Designing a minibinder against aminoglycoside N(6')-acetyltransferase type 1

Our target is bacterial aminoglycoside N(6')-acetyltransferase type 1.

Here is its sequence: MQKVKIVEVNQENFNEWLDLALKLWSDESVEEMQRSLTNILYSPREAGFLVKDDNAKAIGFINLSLRYDYVPGATQSPVAYVEGIYVEDEYRKQGIGTKLIQFAQQWAIERGCMELASDALLDNTASYDFHTKVGFQEVERVVTFIKQVTSSR

And here is the starting minibinder, our first working design: HRSDAEVSRRLYYVIRALKYAAQAGASEETLRAALRRLARVPGGDPELGRLIEELDLDKLRRLARFVARSQARYDPSELREAVRREARELAAE

A model of the two together, with the target as the first chain:
Amino acid sequence: MQKVKIVEVNQENFNEWLDLALKLWSDESVEEMQRSLTNILYSPREAGFLVKDDNAKAIGFINLSLRYDYVPGATQSPVAYVEGIYVEDEYRKQGIGTKLIQFAQQWAIERGCMELASDALLDNTASYDFHTKVGFQEVERVVTFIKQVTSSR
Amino acid sequence: HRSDAEVSRRLYYVIRALKYAAQAGASEETLRAALRRLARVPGGDPELGRLIEELDLDKLRRLARFVARSQARYDPSELREAVRREARELAAE
């Protein structure tokens, strides 16, 4: 039995969200991430949520959006989209990621969406296994290449 | 319309490739090439194309991340304008 609580991000819990997001996107500066997350708060198409343990410690997050443009495999517009998902390492394998996706499904249903979409790198087997385990269907695989044949400068 | 659907589809893959190139720590040349592809999506943006040539690796990474995170927020024409504005600000730093 996993006792977790999922809460929407707002100004009061913003710093908890920022700290977790920097763990997922660890190559970004605090300033860059703070600006990006602030834009999510004021976007009518986006939302962030924290998952907290029974000590009220924030142990993960999920960022969601409504996408109106092309999404592979989608049959309607808008489609709900998982923009990022993170669970602290010591809390993994306890069904918390599954609970976050179940929450995202309900969030999508409440907004009239019938589909939830996501993407991952081709060689990220942990993400692939997670997505299939929580009920996503693989739509496509893409590998793209480019070779520069002239000097760029 | 069908040409609009093709533009939207093209933008999806261009931005996704850009997102993952930035996350993987891609070279300056790779990031610049990916951003040039964005600037050339049908409709084109010659000003964005010129600005991209002025940015160093750090600024290219920051622009790429901005593009990836802004995709859901804007319609395509609004996204293009927001990206151009961000590129101007980065070039002016």
């Amino acid at each position: 039995m996993q006792k977790v609580k999922i809460v929407e991000v707002n100004q009061e819990n913003f710093n908890e969200w920022l700290d977790l997001a920097l763990k997922l996107w660890s190559d970004e500066s605090v300033e860059e991430m703070q600006r990006s997350l602030t834009n999510i708060l004021y976007s009518p198409r986006e939302a962030g949520f924290l998952v907290k343990d029974d000590n009220a410690k924030a142990i993960g997050f999920i960022n969601l959006s409504l996408r109106y443009d092309y999404v592979p495999g989608a049959t309607q517009s808008p489609v709900a989209y998982v923009e990022g998902i993170y669970v602290e390492d010591e809390y993994r394998k306890q069904g918390i990621g599954t609970k976050l996706i179940q929450f995202a499904q309900q969030w999508a249903i409440e907004r009239g969406c019938m589909e939830l979409a996501s993407d991952a790198l081709l060689d990220n087997t942990a993400s692939y296994d997670f997505h299939t385990k929580v009920g996503f269907q693989e739509v496509e695989r893409v590998v793209t290449f480019i070779k520069q044949v002239t000097s760029s400068r | 319309h069908r040409s609009d659907a093709e533009v939207s589809r093209r933008l999806y893959y261009v931005i996704r490739a850009l997102k993952y190139a930035a996350q993987a720590g891609a070279s300056e040349e790779t990031l610049r090439a990916a951003l040039r592809r964005l600037a050339r999506v049908p409709g084109g943006d010659p000003e964005l194309g010129r600005l991209i040539e002025e940015l160093d690796l750090d600024k290219l990474r920051r622009l790429a991340r901005f593009v990836a995170r802004s995709q859901a927020r804007y319609d395509p024409s609004e996204l293009r304008e927001a990206v151009r504005r961000e590129a101007r600000e980065l070039a002016a730093e």

The structures and binding effects that follow, however plausible, are computed rather than measured.

We begin with S8→N, E53→M, R73→E and D75→Q. In helix 1, S8 hydrogen-bonds to the backbone of target Y70, while E53 in helix 3 has no steady partner. R73 in helix 4 and D75 in the following loop form salt bridges with target E46 and R45, respectively. The modeled complex suggests that this step greatly loosens binding. No reliable pose emerges, plausibly because both bridges are removed and a negative charge now faces target E46.

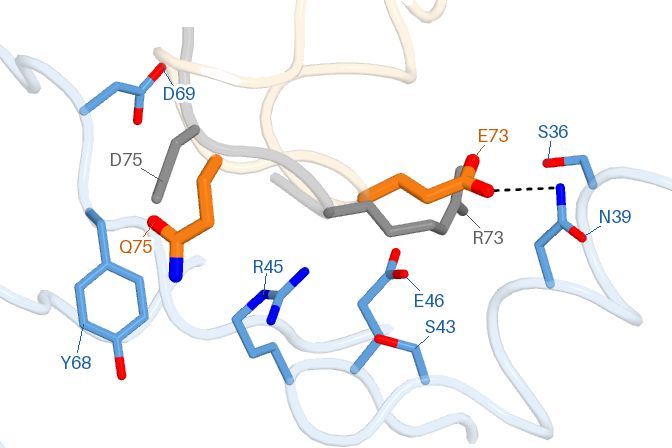
R73→E and D75→Q are shown near target R45, E46 and D69, with old side chains gray, new ones orange and target residues blue. Here and below, any dashes link polar atoms that lie close in one sampled model; the description keeps to bonds found in a majority of the models.

Next come K19→L, R32→L, R36→Y and R62→H. K19 in helix 1 pairs with target D119, the two helix 2 arginines make no lasting contact, and R62 in helix 4 grazes target E32. Compared with the working design, this set is predicted to reduce affinity sharply. The binder cannot be placed with confidence, and leucine's inability to pair with an aspartate is one possible cause.

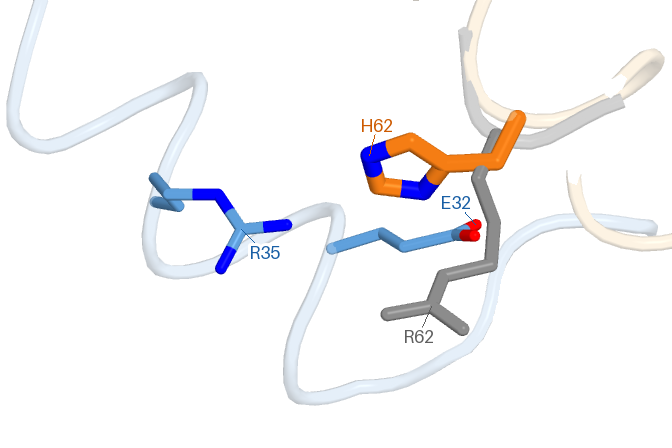
R62→H is shown beside target E32 and R35.

Now take R9→G, Y12→I, R16→K and F66→W. Along helix 1, R9 rests on target Y70, Y12 lies against target Y70 and P72 and hydrogen-bonds to Y81, and R16 leans on target D119. F66 in helix 4 has no stable contact. With these in place, the binder appears in the model to fall far short of the working design. Its position is uncertain. Isoleucine lacks tyrosine's ring and hydroxyl, and glycine can weaken a helix, so either may contribute.

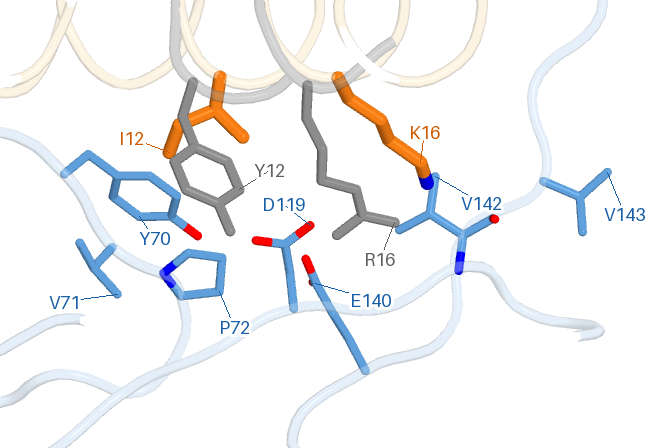
Y12→I and R16→K are overlaid on the earlier design's pose, near target Y70, P72 and D119.

The next step combines Y20→H, R62→D, A72→V and E86→K. Y20 in helix 1 hydrogen-bonds to target D119 and covers D119 through L121. In helix 4, R62 brushes target E32, and A72 sits lightly among target R45, S65 through R67, and E83. E86 in helix 5 pairs with target R35. The model suggests looser binding. H20 keeps the hydrogen bond with less packing, and V72 meets target E46 and bonds through its backbone to R45. K86 finds target E32 but lies near R35, while D62 faces target E32, so like charges probably offset the gains.

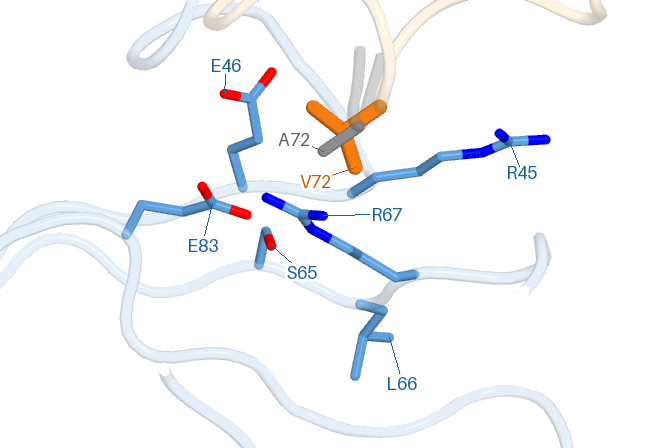
A72→V is shown among target R45, E46, R67 and E83.

Consider E28→R, E29→Y, R62→F and R69→V. In the binder's helix 2, E28 has no regular partner and E29 touches target Q148. In helix 4, R62 skims target E32, and R69 lies on target W25 and pairs with target E28. These substitutions are predicted to reduce affinity severely. No dependable arrangement is found, perhaps because valine has neither the reach nor the charge of R69.

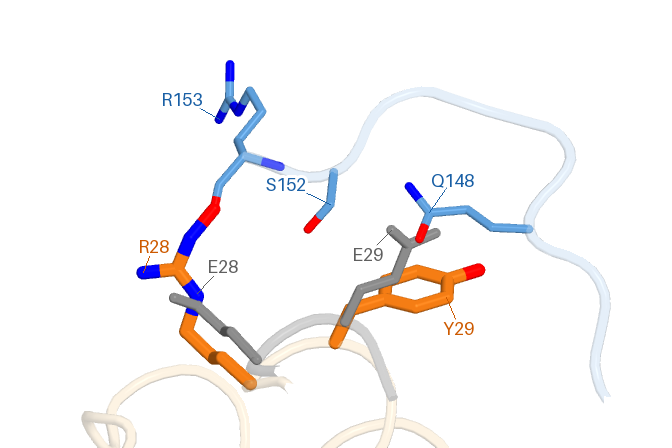
E29→Y and E28→R are shown with target Q148, S152 and R153.

We turn to Y20→F, E29→Y, A72→R and Y74→F. Y20 bonds to target D119, E29 touches target Q148, A72 lies near target E83, and the loop residue Y74 grazes target R45 and D69. With these changes, the binder is expected to underperform the working design badly. R72 gains salt bridges to target E46 and E83, and Y29 reaches target I146, but F20 loses its hydrogen bond. Binder Y12 and R65 also lose their bonds to target Y81 and D27, hinting that a bulky residue at 72 shifts the wider interface.

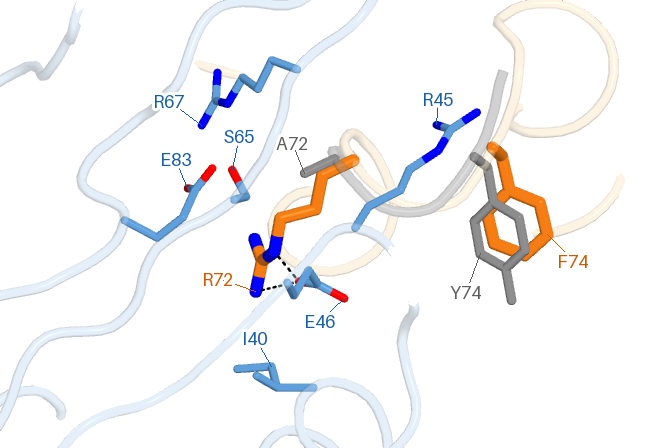
A72→R and Y74→F are shown near target R45, E46 and E83.

Then we have R16→F, R69→M, Q71→M and E89→I. R16 touches target D119, and R69 contacts target W25 and E28. Q71 in helix 4 hydrogen-bonds to target R67, and E89 in helix 5 pairs with target R35. The modeled complex points to much looser binding. F16 still meets target D119, M69 nestles against target W25, M33 and S36, and M71 rests on target R67. The replaced residues' polar bonds are gone, however, and nonpolar packing seems not to compensate.

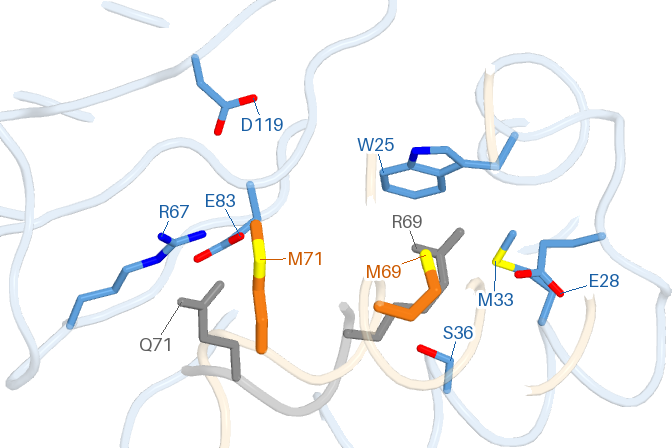
R69→M and Q71→M are shown with target W25, E28, M33 and R67.

What about A72→G alone? This alanine only brushes the target around R45, R67 and E83. The substitution is predicted to reduce affinity. Glycine keeps similarly faint contacts, but in helix 1, Y12 loses its bond to target Y81 and Y13 slips off target P72. A more flexible helix 4 may seat the whole binder less well.

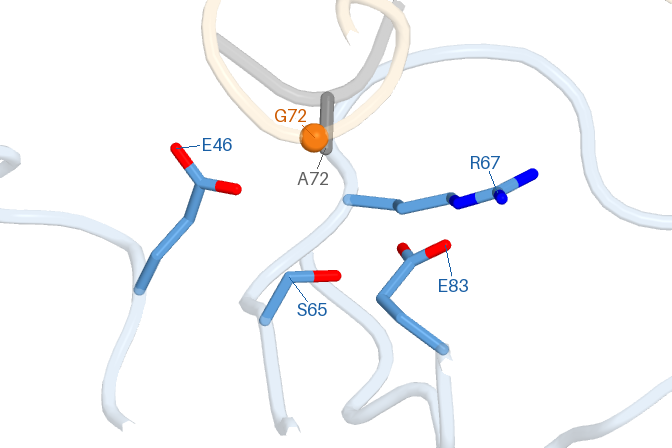
A72→G is shown beside target E46, S65, R67 and E83.

Next are Y20→W, Q23→H, R65→S and A72→F. In helix 1, Y20 covers target D119 through L121 and Q23 grazes target W25. In helix 4, R65 bridges to target D27 and E32, and A72 lies near target R67. With this set, the binder is computed to trail the working design by a wide margin. It finds no convincing pose, which could reflect crowding by the larger rings or the missing salt bridges.

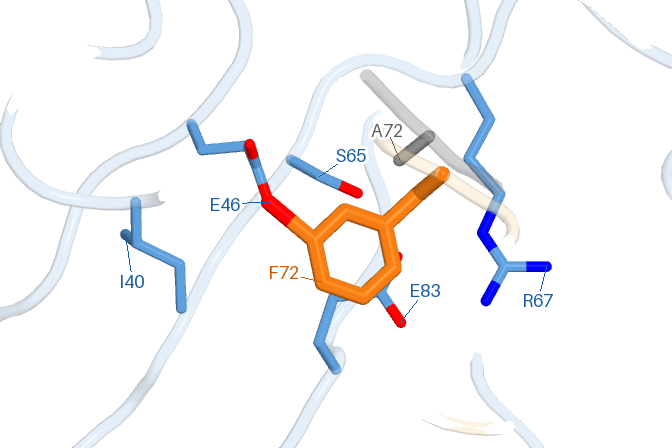
A72→F is shown among target I40, E46, R67 and E83.

Now comes P76→T in helix 5, where proline rests against target D69. The modeled complex suggests that this tightens binding. Threonine hydrogen-bonds to target D69 through both backbone and side chain, a likely explanation, since proline has neither an amide hydrogen nor a hydroxyl to offer. Nearby, the backbones of binder Q71 and A72 engage target R45, although Q71 gives up target R67. We carry T76 forward in the working design.

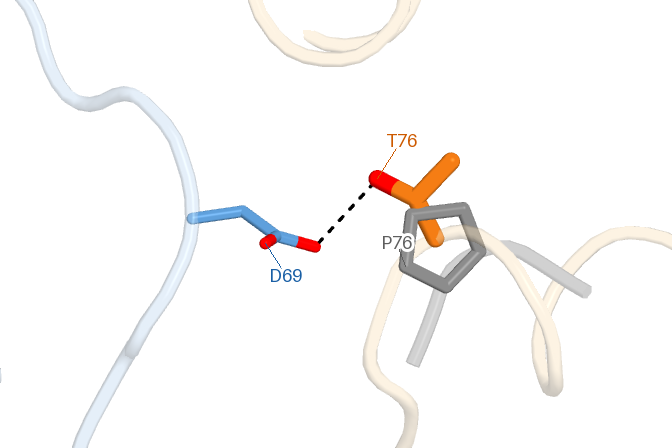
P76→T is shown next to target D69.

From there we try Y12→N, Y13→H, Y20→N and R69→K. In helix 1, Y12 and Y13 cover target Y70 and P72, with Y12 bonding to target Y81 and Y13 to target Y70 and E140. Y20 holds target D119 through L121, and R69 engages target E28 and S36. The combination is predicted to reduce affinity greatly. No clear pose remains, presumably because the smaller side chains cannot replace the tyrosines' broad surfaces.

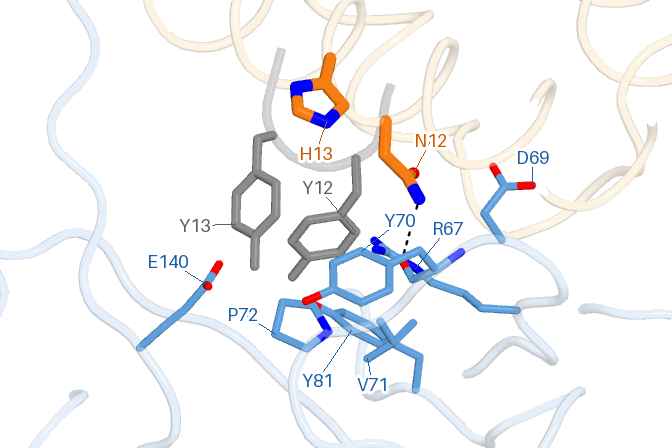
Y12→N and Y13→H are shown with target Y70, P72, Y81 and E140.

Take P46→E in the binder's helix 3, where proline has no steady contact with the target. With glutamate in place, the modeled binder appears to roughly match the working design. The new side chain finds no partner either, which probably explains the result. We keep the proline.

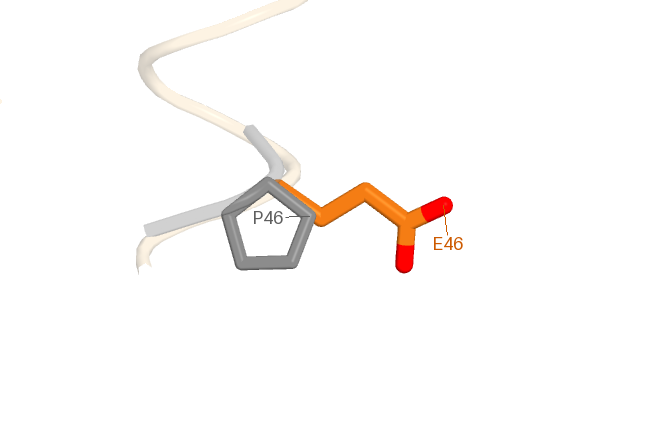
P46→E is shown with no target residue close enough to draw.

The following step is Y12→H, Q71→D, R73→L and D75→N. Y12 lies along target Y70 through P72 and bonds to Y81. The Q71 backbone and D75 engage target R45, and R73 pairs with target E46. The model suggests far looser binding. There is no trustworthy pose to inspect, but the lost charge pairs and a smaller ring at 12 are reasonable suspects.

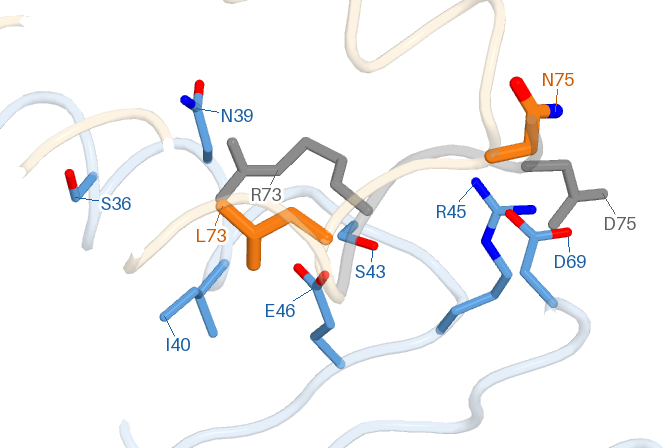
R73→L and D75→N are shown near target N39, R45, E46 and D69.

Now consider S8→D, R16→P, R69→Q and R73→E. S8 touches target D69 and Y70, while the three arginines pair with target E140, E28 and E46, respectively. This step is predicted to cut affinity sharply. The binder has no well-defined placement. It has become more negative against an acidic surface, and proline may also disrupt helix 1.

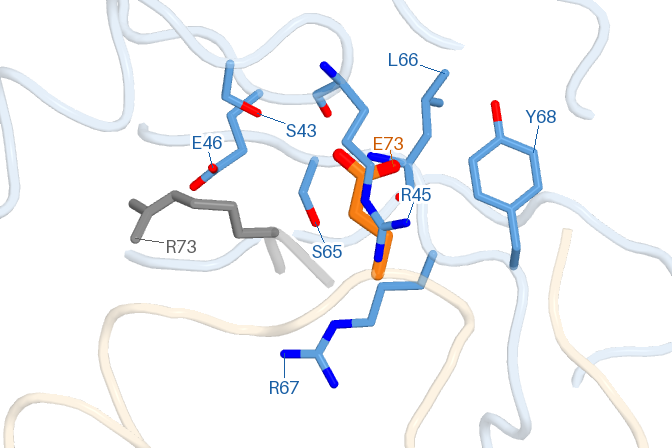
R73→E is overlaid on the earlier design's pose, near target R45, E46 and R67.

We move to R9→W, Y13→R, A22→L and R73→K. In helix 1, R9 and Y13 lie against target Y70, Y13 also bonds to target E140, and A22 skims target D27. R73 contacts target N39 and E46. With these substitutions, the binder is expected to fall far behind the working design. Its pose is unresolved. Lysine preserves the charge at 73, so the trouble may lie in its shorter reach or in disturbed packing around target Y70.

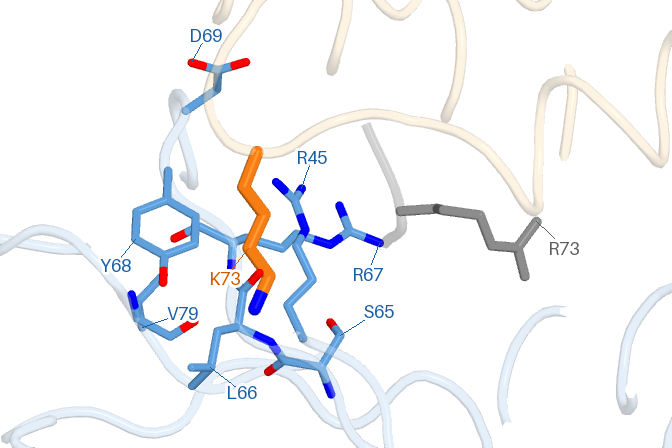
R73→K is overlaid on the earlier design's pose, beside target R45, R67 and D69.

Next we have R16→Q, A24→R, G44→P and Y74→F. R16 touches target D119 and pairs with E140, and the Y74 backbone bonds to target R45. Neither A24 in helix 1 nor the loop residue G44 has a steady partner. The modeled complex suggests tighter binding. Q16 hydrogen-bonds to target D119, R24 lies on target L121 and pairs with D123, and F74 retains the backbone bond. Binder Y20 gives up some contact with target D119. Extending helix 1's grip may help, as may a stiffer loop at P44, but we cannot separate their effects. All four join the working design.

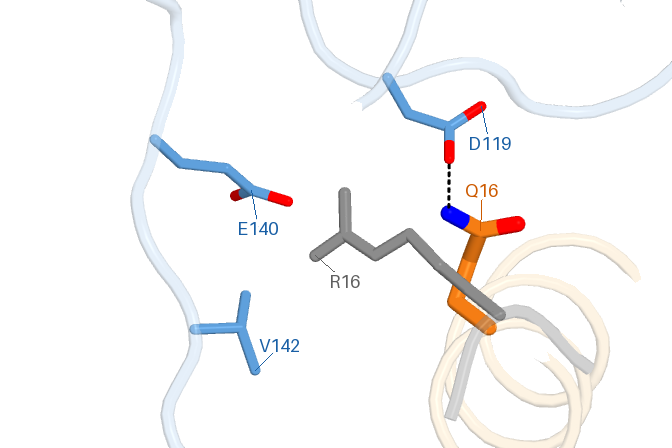
R16→Q is shown with target D119, E140 and V142.

On that background come R9→L, E29→P, R69→K and Q71→W. R9 rests on target Y70, E29 grazes target Q148, R69 pairs with target E28, and the Q71 backbone bonds to target R45. The set is predicted to reduce affinity greatly. L9 and K69 keep those partners, while W71 trades its backbone bond for packing against target R67. Binder R65 loses its bridge to target D27, and P29 contacts nothing steadily. These modest shifts do not fully explain so large a drop.

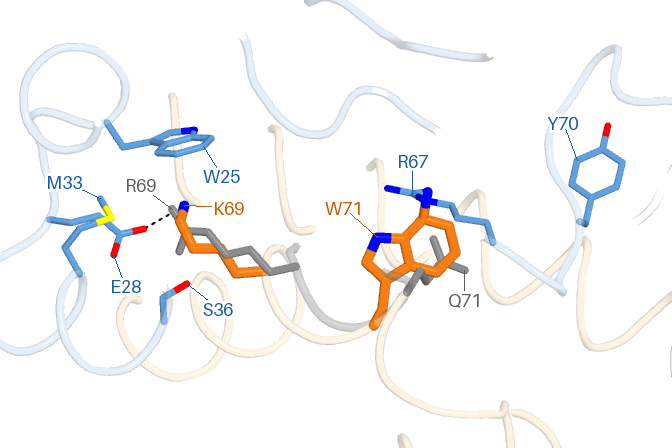
R69→K and Q71→W are shown near target W25, E28, M33 and R67.

Now take R24→W, Q71→E, F74→Y and D75→E. R24 contacts target L121 and D123, while the other three engage target R45, with Q71 and F74 using their backbones. With these in place, the binder appears in the model to underperform the working design heavily. E71 pairs with target R67 and E75 keeps the bridge to target R45, but the backbone bonds from 71 and 74 disappear. W24 touches target D123 without a charge to match it, and binder Y12 and Q16 lose their hydrogen bonds. Those losses probably outweigh the new salt bridge.

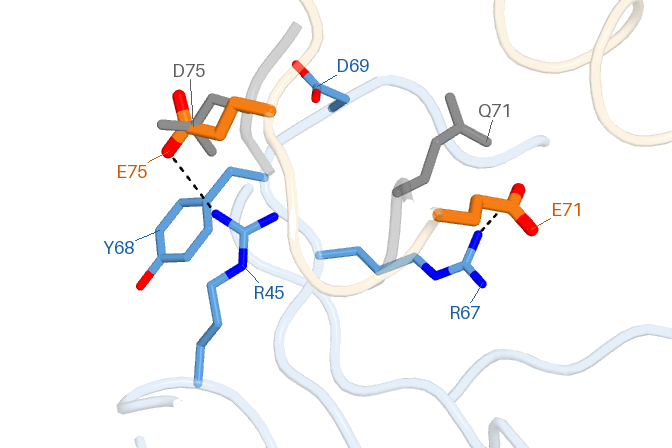
D75→E and Q71→E are shown beside target R45, R67, Y68 and D69.

The best design therefore carries R16→Q, A24→R, G44→P, Y74→F and P76→T. It has a confidently modeled interface and is predicted to bind far better than the start.

Here is its sequence: HRSDAEVSRRLYYVIQALKYAAQRGASEETLRAALRRLARVPGPDPELGRLIEELDLDKLRRLARFVARSQARFDTSELREAVRREARELAAE

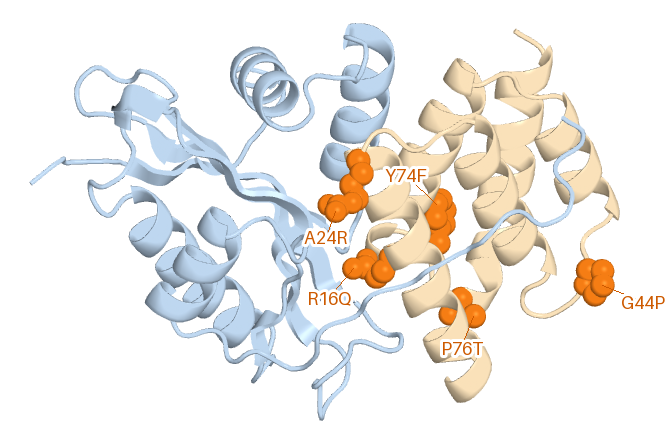
The whole final complex is shown with the target pale blue, the binder pale orange and the side chains that differ from the start as orange spheres.

So what does this target want? Along the binder's helix 1, the predictions favor tyrosines that both pack and hydrogen-bond: Y12 and Y13 around target Y70, supported by S8 and R9, and Y20 at target D119 through L121. They also favor polar and basic partners for the nearby acids, with Q16 and K19 at target D119 and R24 at target D123. In helix 4, they favor arginines at 65, 69 and 73, facing target D27, E32, E28 and E46, and a small alanine at 72. Around the following loop, the preferred arrangement offers backbone bonds and an acidic D75 to target R45, and a hydrogen-bond donor, T76, to target D69.

Most of these preferences are inferred from grouped substitutions, with alanine over glycine at 72 and threonine over proline at 76 the ones tested alone. Taken together, the predictions argue against shrinking the helix 1 tyrosines, placing acids opposite the target's acids, trading salt bridges for nonpolar contact, and putting either glycine or a bulky side chain at 72.